Target, a dodecin domain-containing protein from Actinomycetota: MAVIKTIDLVGVSTEGWQDAASKALDEAAKTLRGIQGFDVLEQSAIVEGTEISEFHTHVRIRFRIERS

Starting design, a 94-residue minibinder: SEKYEVVLSSKNLKISVIVEVISEDELVISHKNFKQSELFLLVKIFGLYAGKKGAEVKARGNTVYLYVKTPFDPEEFKKLVKENFGIDVEIKKI

Backbone model:
Amino acid sequence: MAVIKTIDLVGVSTEGWQDAASKALDEAAKTLRGIQGFDVLEQSAIVEGTEISEFHTHVRIRFRIERS
Amino acid sequence: SEKYEVVLSSKNLKISVIVEVISEDELVISHKNFKQSELFLLVKIFGLYAGKKGAEVKARGNTVYLYVKTPFDPEEFKKLVKENFGIDVEIKKI
């Protein structure tokens, strides 16, 4: 049975928005099977004074679920 | 709302951004096709200009947006940027 479920994660990185997304996907892959892809919903940053301290990438991960 | 083309330049730098005045004390700065080094510099410049209120940063595609809660005074901005960063500023209303 081909049903797609989504979950939202916010990846966090000091390096950039691409790395933040990669970290979110890596975390999801530890527990999810059948990952079909993801959408980037928002890219933002935490600013402390005049410095970016964190890049945040909000992803919606799409994965296939099966009923047994 | 009022829009300005703001060109930041020095020996090894030239960045053109759009500054849009949303209200008396609210600005949105946008920069297309940004490099990460340019993003860090813009955060330093506009974070200093805004003072303790700082800047909020978002990106979509290849454009970064800085949201800054401060009035926009072109002459004050030019002076601050020159004095603190050694960067020349040209501002044109568009």

The site on the target combines helical Trp17 and its neighbor Glu15 with the strands and connecting loop that run from Glu42 to Phe55. Binder strand 4 pairs with the target's backbone, Val57 to target Ala45 and Ala59 to target Gln43. Binder Phe34, Leu39, Val57 and Ala59 gather around target Trp17, while binder helix 1 covers target Thr50, Ile52 and Phe55. Binder Lys44 and Lys58 form salt bridges with target Glu51 and Glu42, respectively.

All structures and outcomes here are computed predictions, untested in the laboratory. Each step is made on, and compared with, the best design so far, called the template. Substitutions always refer to the binder.

## Step 1: positions 34 and 47

F34Y/G47V is predicted to bind better than the starting design. In the binder's loop, Tyr34 rests on target Trp17 as Phe34 did. In helix 1, Gly47 only grazed target Thr50, whereas valine has a side chain to pack against it. That added surface may explain the gain, though the tyrosine could also contribute. Binder Val43 loses its contact with target Glu51. Both substitutions enter the template.

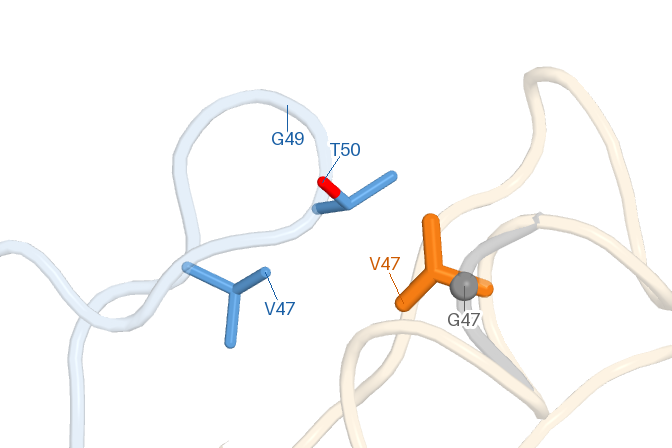
G47V near target Val47, Gly49 and Thr50, with the old side chain in gray, the new one in orange and target residues in blue. Here and below, any dashes link polar atoms that lie close in one sampled model; some don't hold up in repeat predictions, and the text doesn't count them.

## Step 2: positions 43, 44, 57 and 59

V43Y/K44A/V57N/A59S is predicted to bind far worse, and no reliable complex emerges. Tyrosine adds bulk where binder Val43 meets target Ile52, alanine cannot keep the salt bridge to target Glu51, and two polar side chains replace nonpolar ones beside target Trp17. Any of these could be responsible.

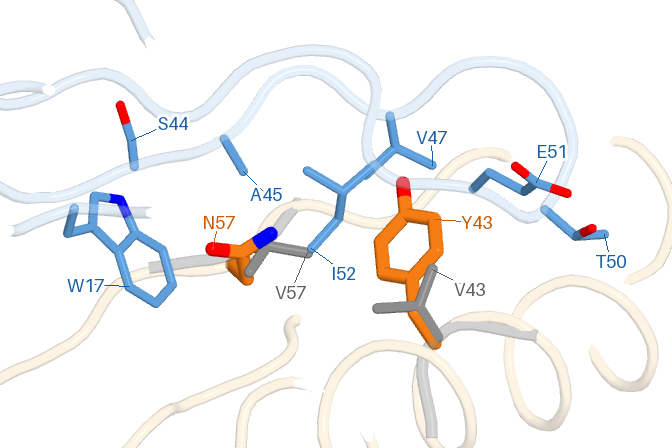
V57N and V43Y laid onto the template's pose, near target Trp17, Ala45, Val47 and Ile52.

## Step 3: positions 34 and 43

With Y34L/V43T, predicted binding is worse. Binder Leu34 makes no lasting contact where tyrosine reached target Trp17, and binder Thr43 packs on target Val47 instead of Ile52. A new contact between binder Lys52 and target Thr50 does not make up the difference. The likely cost is reduced nonpolar cover on target Trp17 and Ile52, so the template stays.

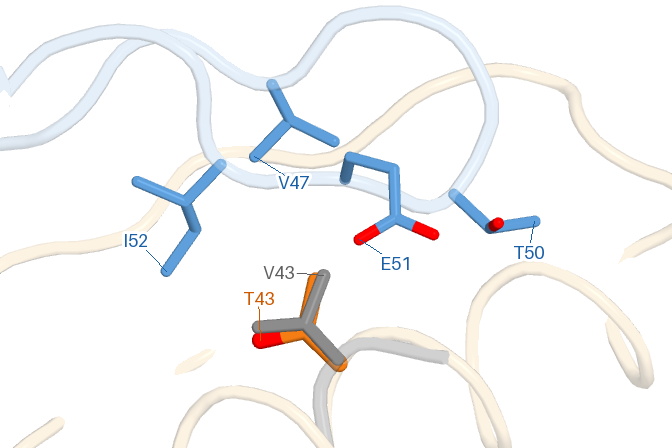
V43T with target Val47, Thr50, Glu51 and Ile52.

## Step 4: positions 40 and 60

F40E/R60G is predicted to bind far worse, leaving the binder's placement uncertain. In the template, binder Phe40 lies on target Ile52 and Phe55, a hydrophobic patch ill suited to a carboxylate. Binder Arg60 only brushes target Gln43, but glycine there could loosen the strand that pairs with the target.

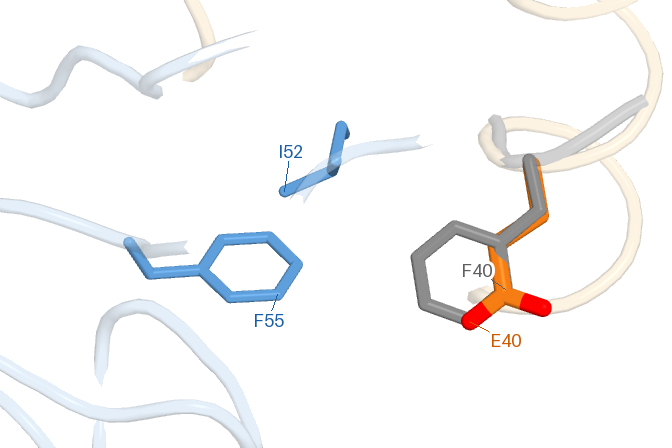
F40E laid onto the template's pose, beside target Ile52 and Phe55.

## Step 5: positions 43 and 44

Predicted binding is far worse for V43F/K44Q, which yields no dependable pose. As in step 2, an aromatic ring replaces the compact binder valine against target Ile52, and the charge that pairs with target Glu51 disappears. Crowding and the missing salt bridge are both plausible causes, and these variants cannot separate them.

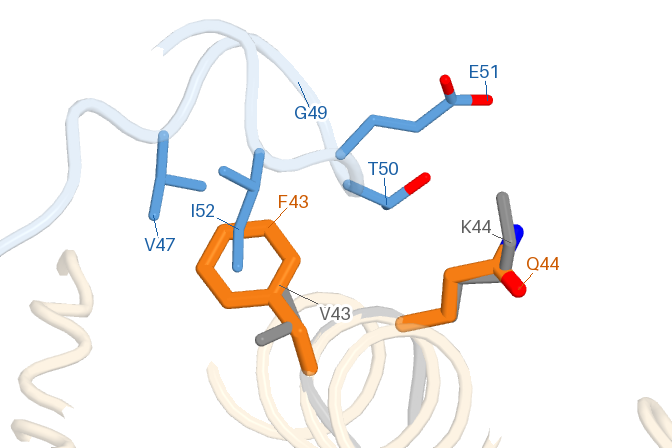
V43F and K44Q laid onto the template's pose, near target Thr50, Glu51 and Ile52.

## Step 6: positions 36 and 58

Q36S/K58M is predicted to bind far worse. Binder Gln36, in helix 1, hydrogen-bonds to the backbone of target Glu15 and leans on target Phe55; the shorter serine holds neither contact. On binder strand 4, Met58 still touches target Glu42 but cannot form the lysine's salt bridge. The loss of these polar anchors probably accounts for the drop.

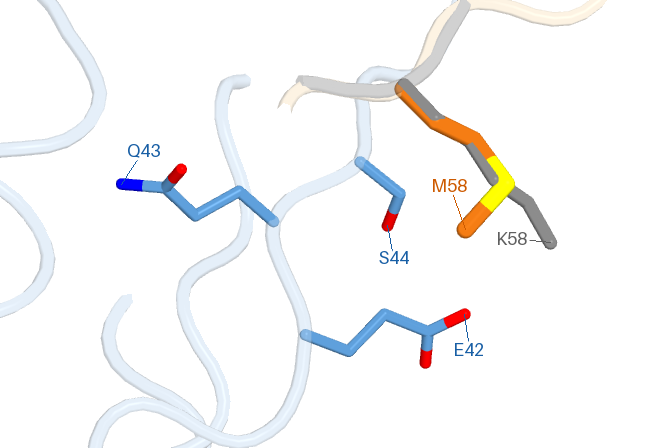
K58M with target Glu42, Gln43 and Ser44.

## Step 7: positions 39, 55, 58 and 59

L39M/A55T/K58D/A59G is also predicted to bind far worse, with no trustworthy arrangement of the chains. Binder Asp58 would face target Glu42 with a like charge, and Gly59 gives up the methyl group that packs on target Trp17. Methionine alters the binder's fit between target Trp17 and Ile52, while threonine replaces a loop alanine that hardly reaches target Val47. Repulsion is a reasonable suspect, but it is not isolated.

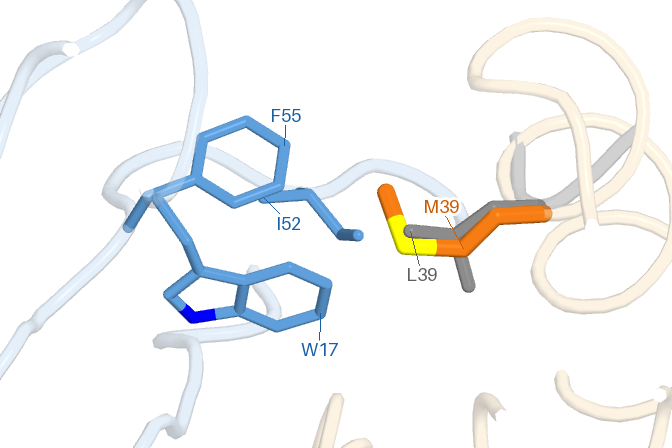
L39M laid onto the template's pose, among target Trp17, Ile52 and Phe55.

## Step 8: positions 36, 47, 48 and 57

For Q36L/V47G/L48K/V57I, the prediction is far worse binding, without a convincing pose. Leucine's side chain cannot hydrogen-bond to target Glu15, and glycine removes the packing on target Thr50 gained in step 1. Isoleucine enlarges the binder residue lying on target Trp17 and Ala45. Binder Leu48 has no stable target contact, so any effect of lysine there may be indirect.

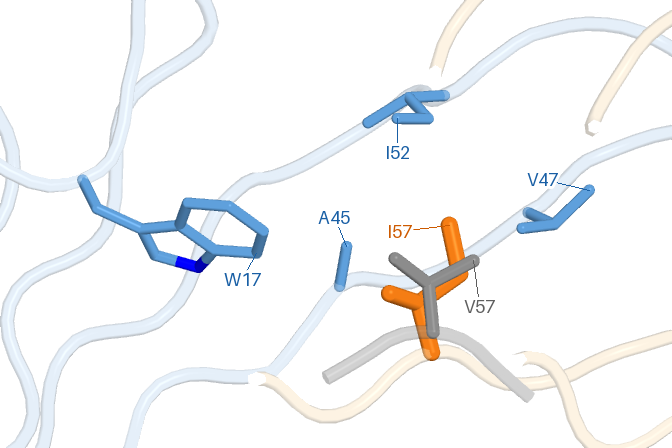
V57I with target Trp17, Ala45, Val47 and Ile52.

## Step 9: positions 36 and 39

Q36M/L39N is predicted to bind far worse and does not settle reliably on the target. The pair roughly swaps polar and nonpolar character along binder helix 1. Methionine lacks the amide that reaches target Glu15, while asparagine brings an amide to the hydrophobic space between target Trp17 and Ile52, where it may find no partner.

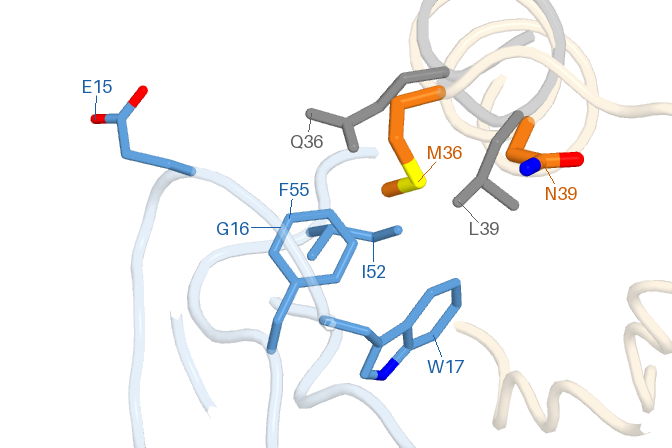
L39N and Q36M laid onto the template's pose, near target Glu15, Trp17, Ile52 and Phe55.

## Step 10: positions 36 and 59

Q36H/A59T gives far worse predicted binding and an uncertain complex. Histidine can donate a hydrogen bond, but its ring may not reach the backbone of target Glu15 as glutamine does. Threonine adds a branch and a hydroxyl where binder Ala59 fits against target Trp17 and Gln43, which could disturb the strand pairing.

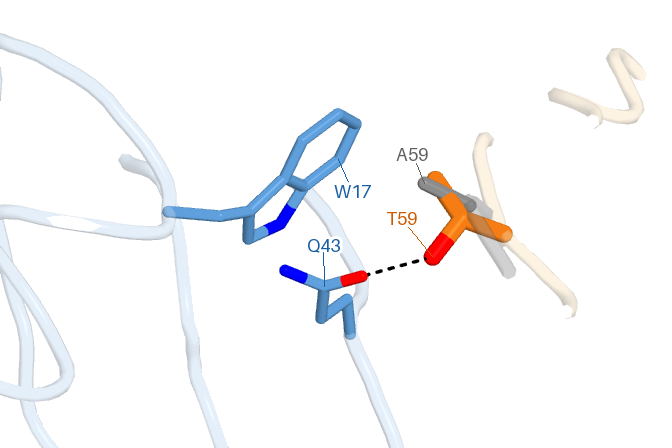
A59T beside target Trp17 and Gln43.

## Step 11: positions 34 and 64

Y34I/V64Y is predicted to bind far worse, with no credible docking. Both binder positions touch target Trp17 in the template, one from a loop and the other from strand 5. Moving the aromatic ring from the first to the second may leave a gap on one side of the tryptophan and crowd another.

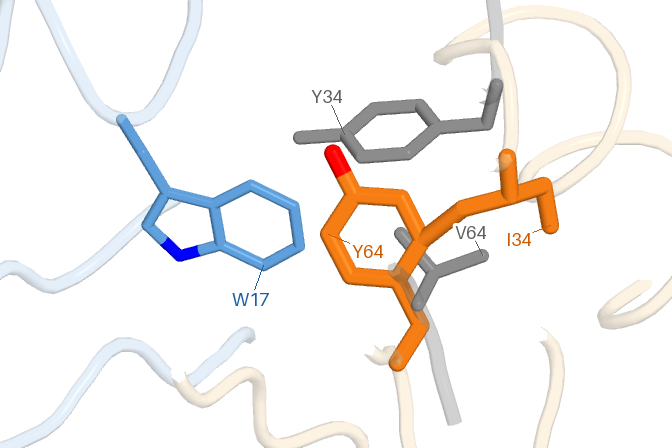
V64Y and Y34I around target Trp17.

## Step 12: positions 39 and 40

L39M/F40Q is predicted to bind worse. Binder Met39 keeps leucine's contacts with target Trp17 and Ile52 and extends to target Phe55. Binder Gln40 still packs on target Ile52 and hydrogen-bonds to its backbone, but loses Phe55. The new contacts apparently do not replace what leucine and the aromatic ring supply together.

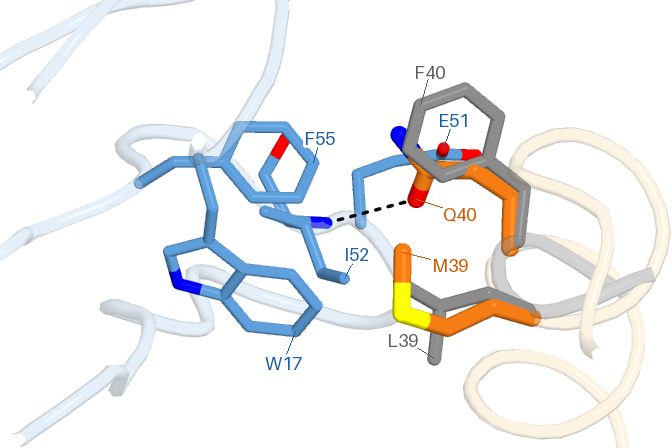
L39M and F40Q with target Trp17, Glu51, Ile52 and Phe55.

## Step 13: positions 40 and 57

With F40D/V57A, the design is predicted to bind far worse. Binder Asp40 no longer engages target Ile52 or Phe55. Binder Ala57 keeps its backbone hydrogen bond to target Ala45 but loses the packing on that residue and Trp17. Elsewhere, binder Gln36 lets go of target Glu15, while binder Lys58 picks up target Ser44. Strand pairing seems insufficient without the surrounding hydrophobic contacts.

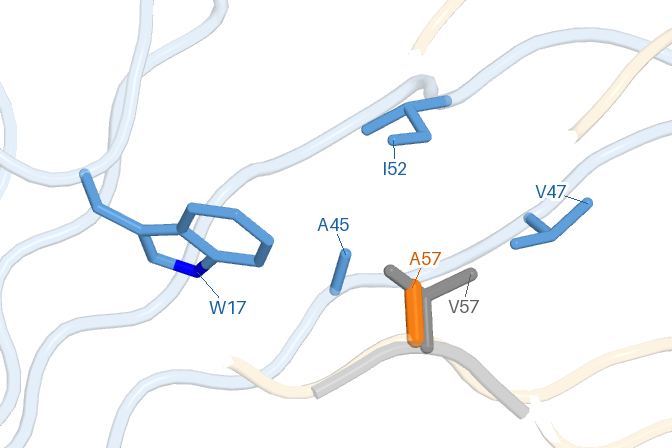
V57A with target Trp17, Ala45, Val47 and Ile52.

## Step 14: positions 39 and 44

L39P/K44E is predicted to bind far worse, and its position on the target is unresolved. Proline removes the leucine that spans target Trp17 and Ile52 and may distort binder helix 1. Glutamate turns the attraction to target Glu51 into a likely repulsion.

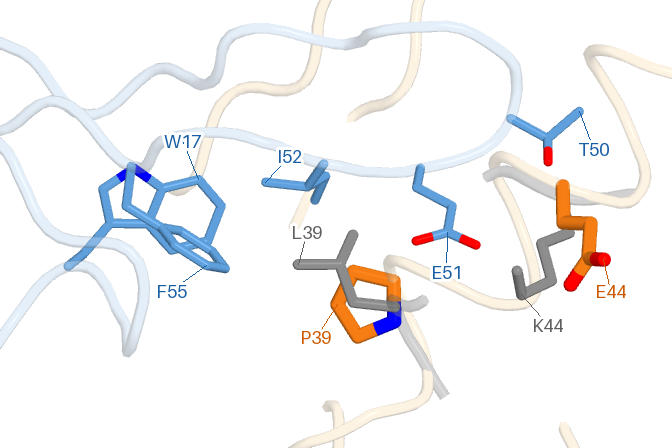
L39P and K44E laid onto the template's pose, near target Trp17, Glu51 and Ile52.

## Step 15: positions 36, 47, 57 and 64

Q36L/V47G/V57I/V64I has far worse predicted binding. It shares three substitutions with step 8, but here the contacts can be read. Binder Leu36 keeps target Phe55 and loses the hydrogen bond to Glu15. Binder Gly47 only skims target Gly49 and Thr50, and binder Ile64 scarcely meets target Trp17.

There are gains too: binder Ile57 adds target Val47 and Ile52, binder Val43 adds target Thr50 and Glu51, and binder Ala55 packs on target Val47. Extra packing thus need not offset the loss of particular anchors.

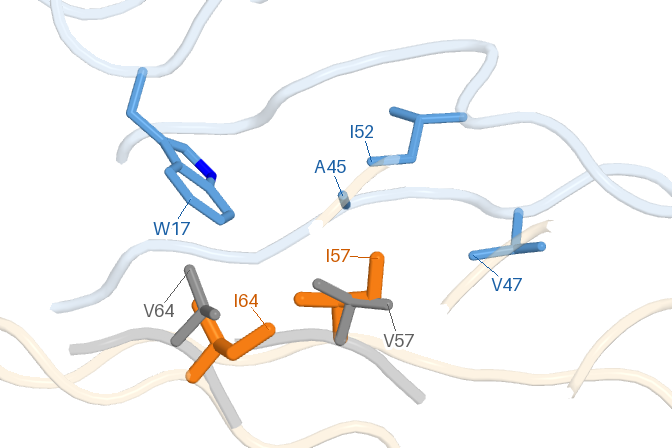
V57I and V64I with target Trp17, Ala45, Val47 and Ile52.

## Step 16: positions 40, 52, 54 and 55

F40Y/K52G/G54E/A55P is predicted to bind better. Binder Tyr40 preserves the aromatic packing on target Ile52 and Phe55. In the binder's loop, Glu54 packs along target Val47, Glu48 and Gly49 and hydrogen-bonds to the Gly49 backbone, where glycine had no lasting contact. Binder Pro55 sits on target Val47 and may stiffen the loop, while position 52 makes no steady contact before or after. The newly engaged loop is a plausible source of the gain, though no substitution is tested alone. All four enter the template.

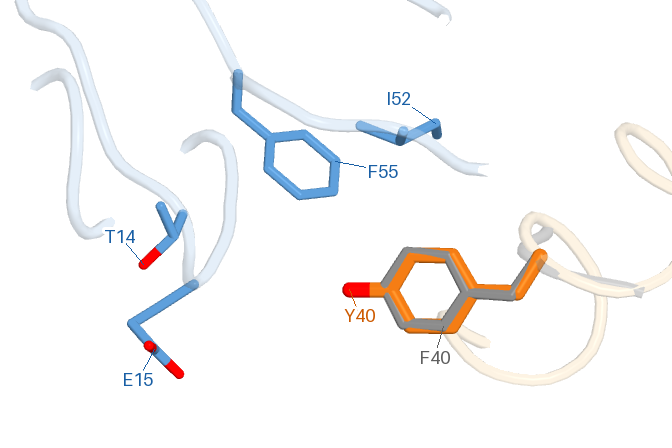
F40Y with target Thr14, Glu15, Ile52 and Phe55.

## Step 17: positions 54, 55, 57 and 59

E54D/P55T/V57E/A59S is predicted to bind far worse than the new template, and no reliable pose is found. The shorter aspartate may fall short of target Gly49, and threonine gives up the proline ring that rests on target Val47. Binder Glu57 and Ser59 would put a charge and a hydroxyl against target Trp17, echoing the polar substitutions of step 2.

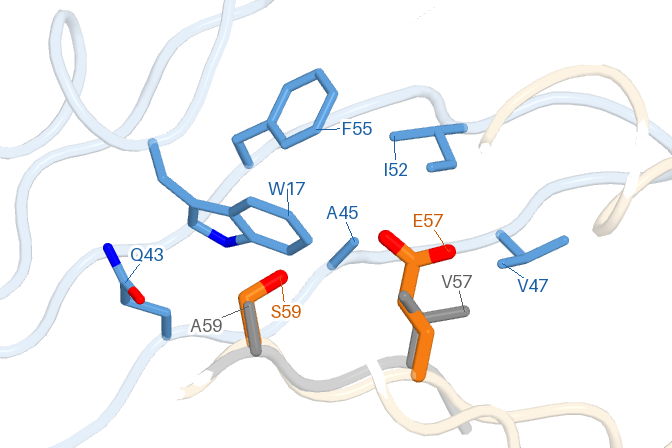
V57E and A59S laid onto the template's pose, near target Trp17, Gln43 and Ala45.

## Step 18: positions 7 and 29

V7I/I29V leaves predicted binding about the same. These binder positions, in strands 1 and 3, have no sustained contact with the target before or after. Conservative changes away from the interface appear to matter little here, and the template is retained.

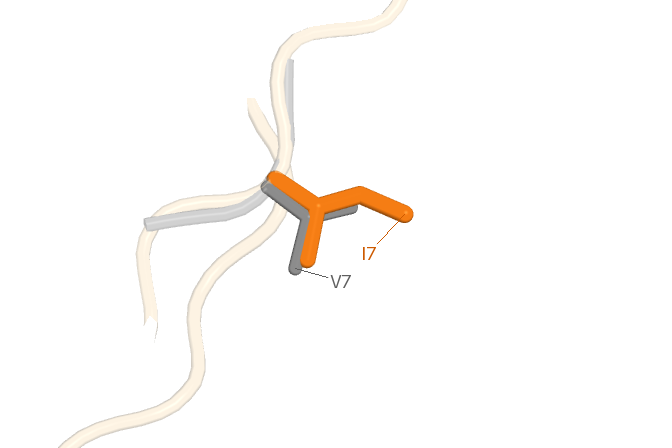
V7I, with no target residue close enough to be drawn.

## The resulting design

The best design overall comes from step 16 and carries F34Y/F40Y/G47V/K52G/G54E/A55P. It is predicted to bind far better than the starting design, with a confidently modelled interface.

Final sequence: SEKYEVVLSSKNLKISVIVEVISEDELVISHKNYKQSELYLLVKIFVLYAGGKEPEVKARGNTVYLYVKTPFDPEEFKKLVKENFGIDVEIKKI

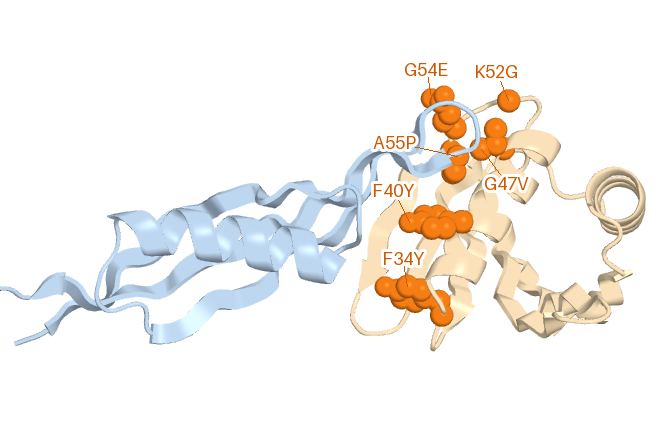
The whole final complex, with the target in pale blue, the binder in pale orange and side chains that differ from the start as orange spheres.

## What this target wants

Every step changes several residues, so preferences at single positions are inferences. The predictions favor a close-fitting, largely nonpolar cradle for target Trp17: an aromatic ring at binder position 34, leucine at 39, valine at 57 and 64, and alanine at 59. Positions 57 and 59 also pair with the target's backbone. Along binder helix 1, they favor phenylalanine or tyrosine at 40 over target Ile52 and Phe55, a compact valine at 43, and valine at 47 against target Thr50.

Around this core, the favored polar anchors are binder Gln36 to the backbone of target Glu15, binder Lys44 to target Glu51, and binder Lys58 to target Glu42. Binder Glu54 and Pro55 extend the interface over target Val47 to Gly49.

The predictions disfavor variants with acidic residues at binder positions 40, 44, 57 or 58, aromatic bulk at 43 or 64, polar residues at 39 or 59, proline at 39, or any of the tested replacements for Gln36.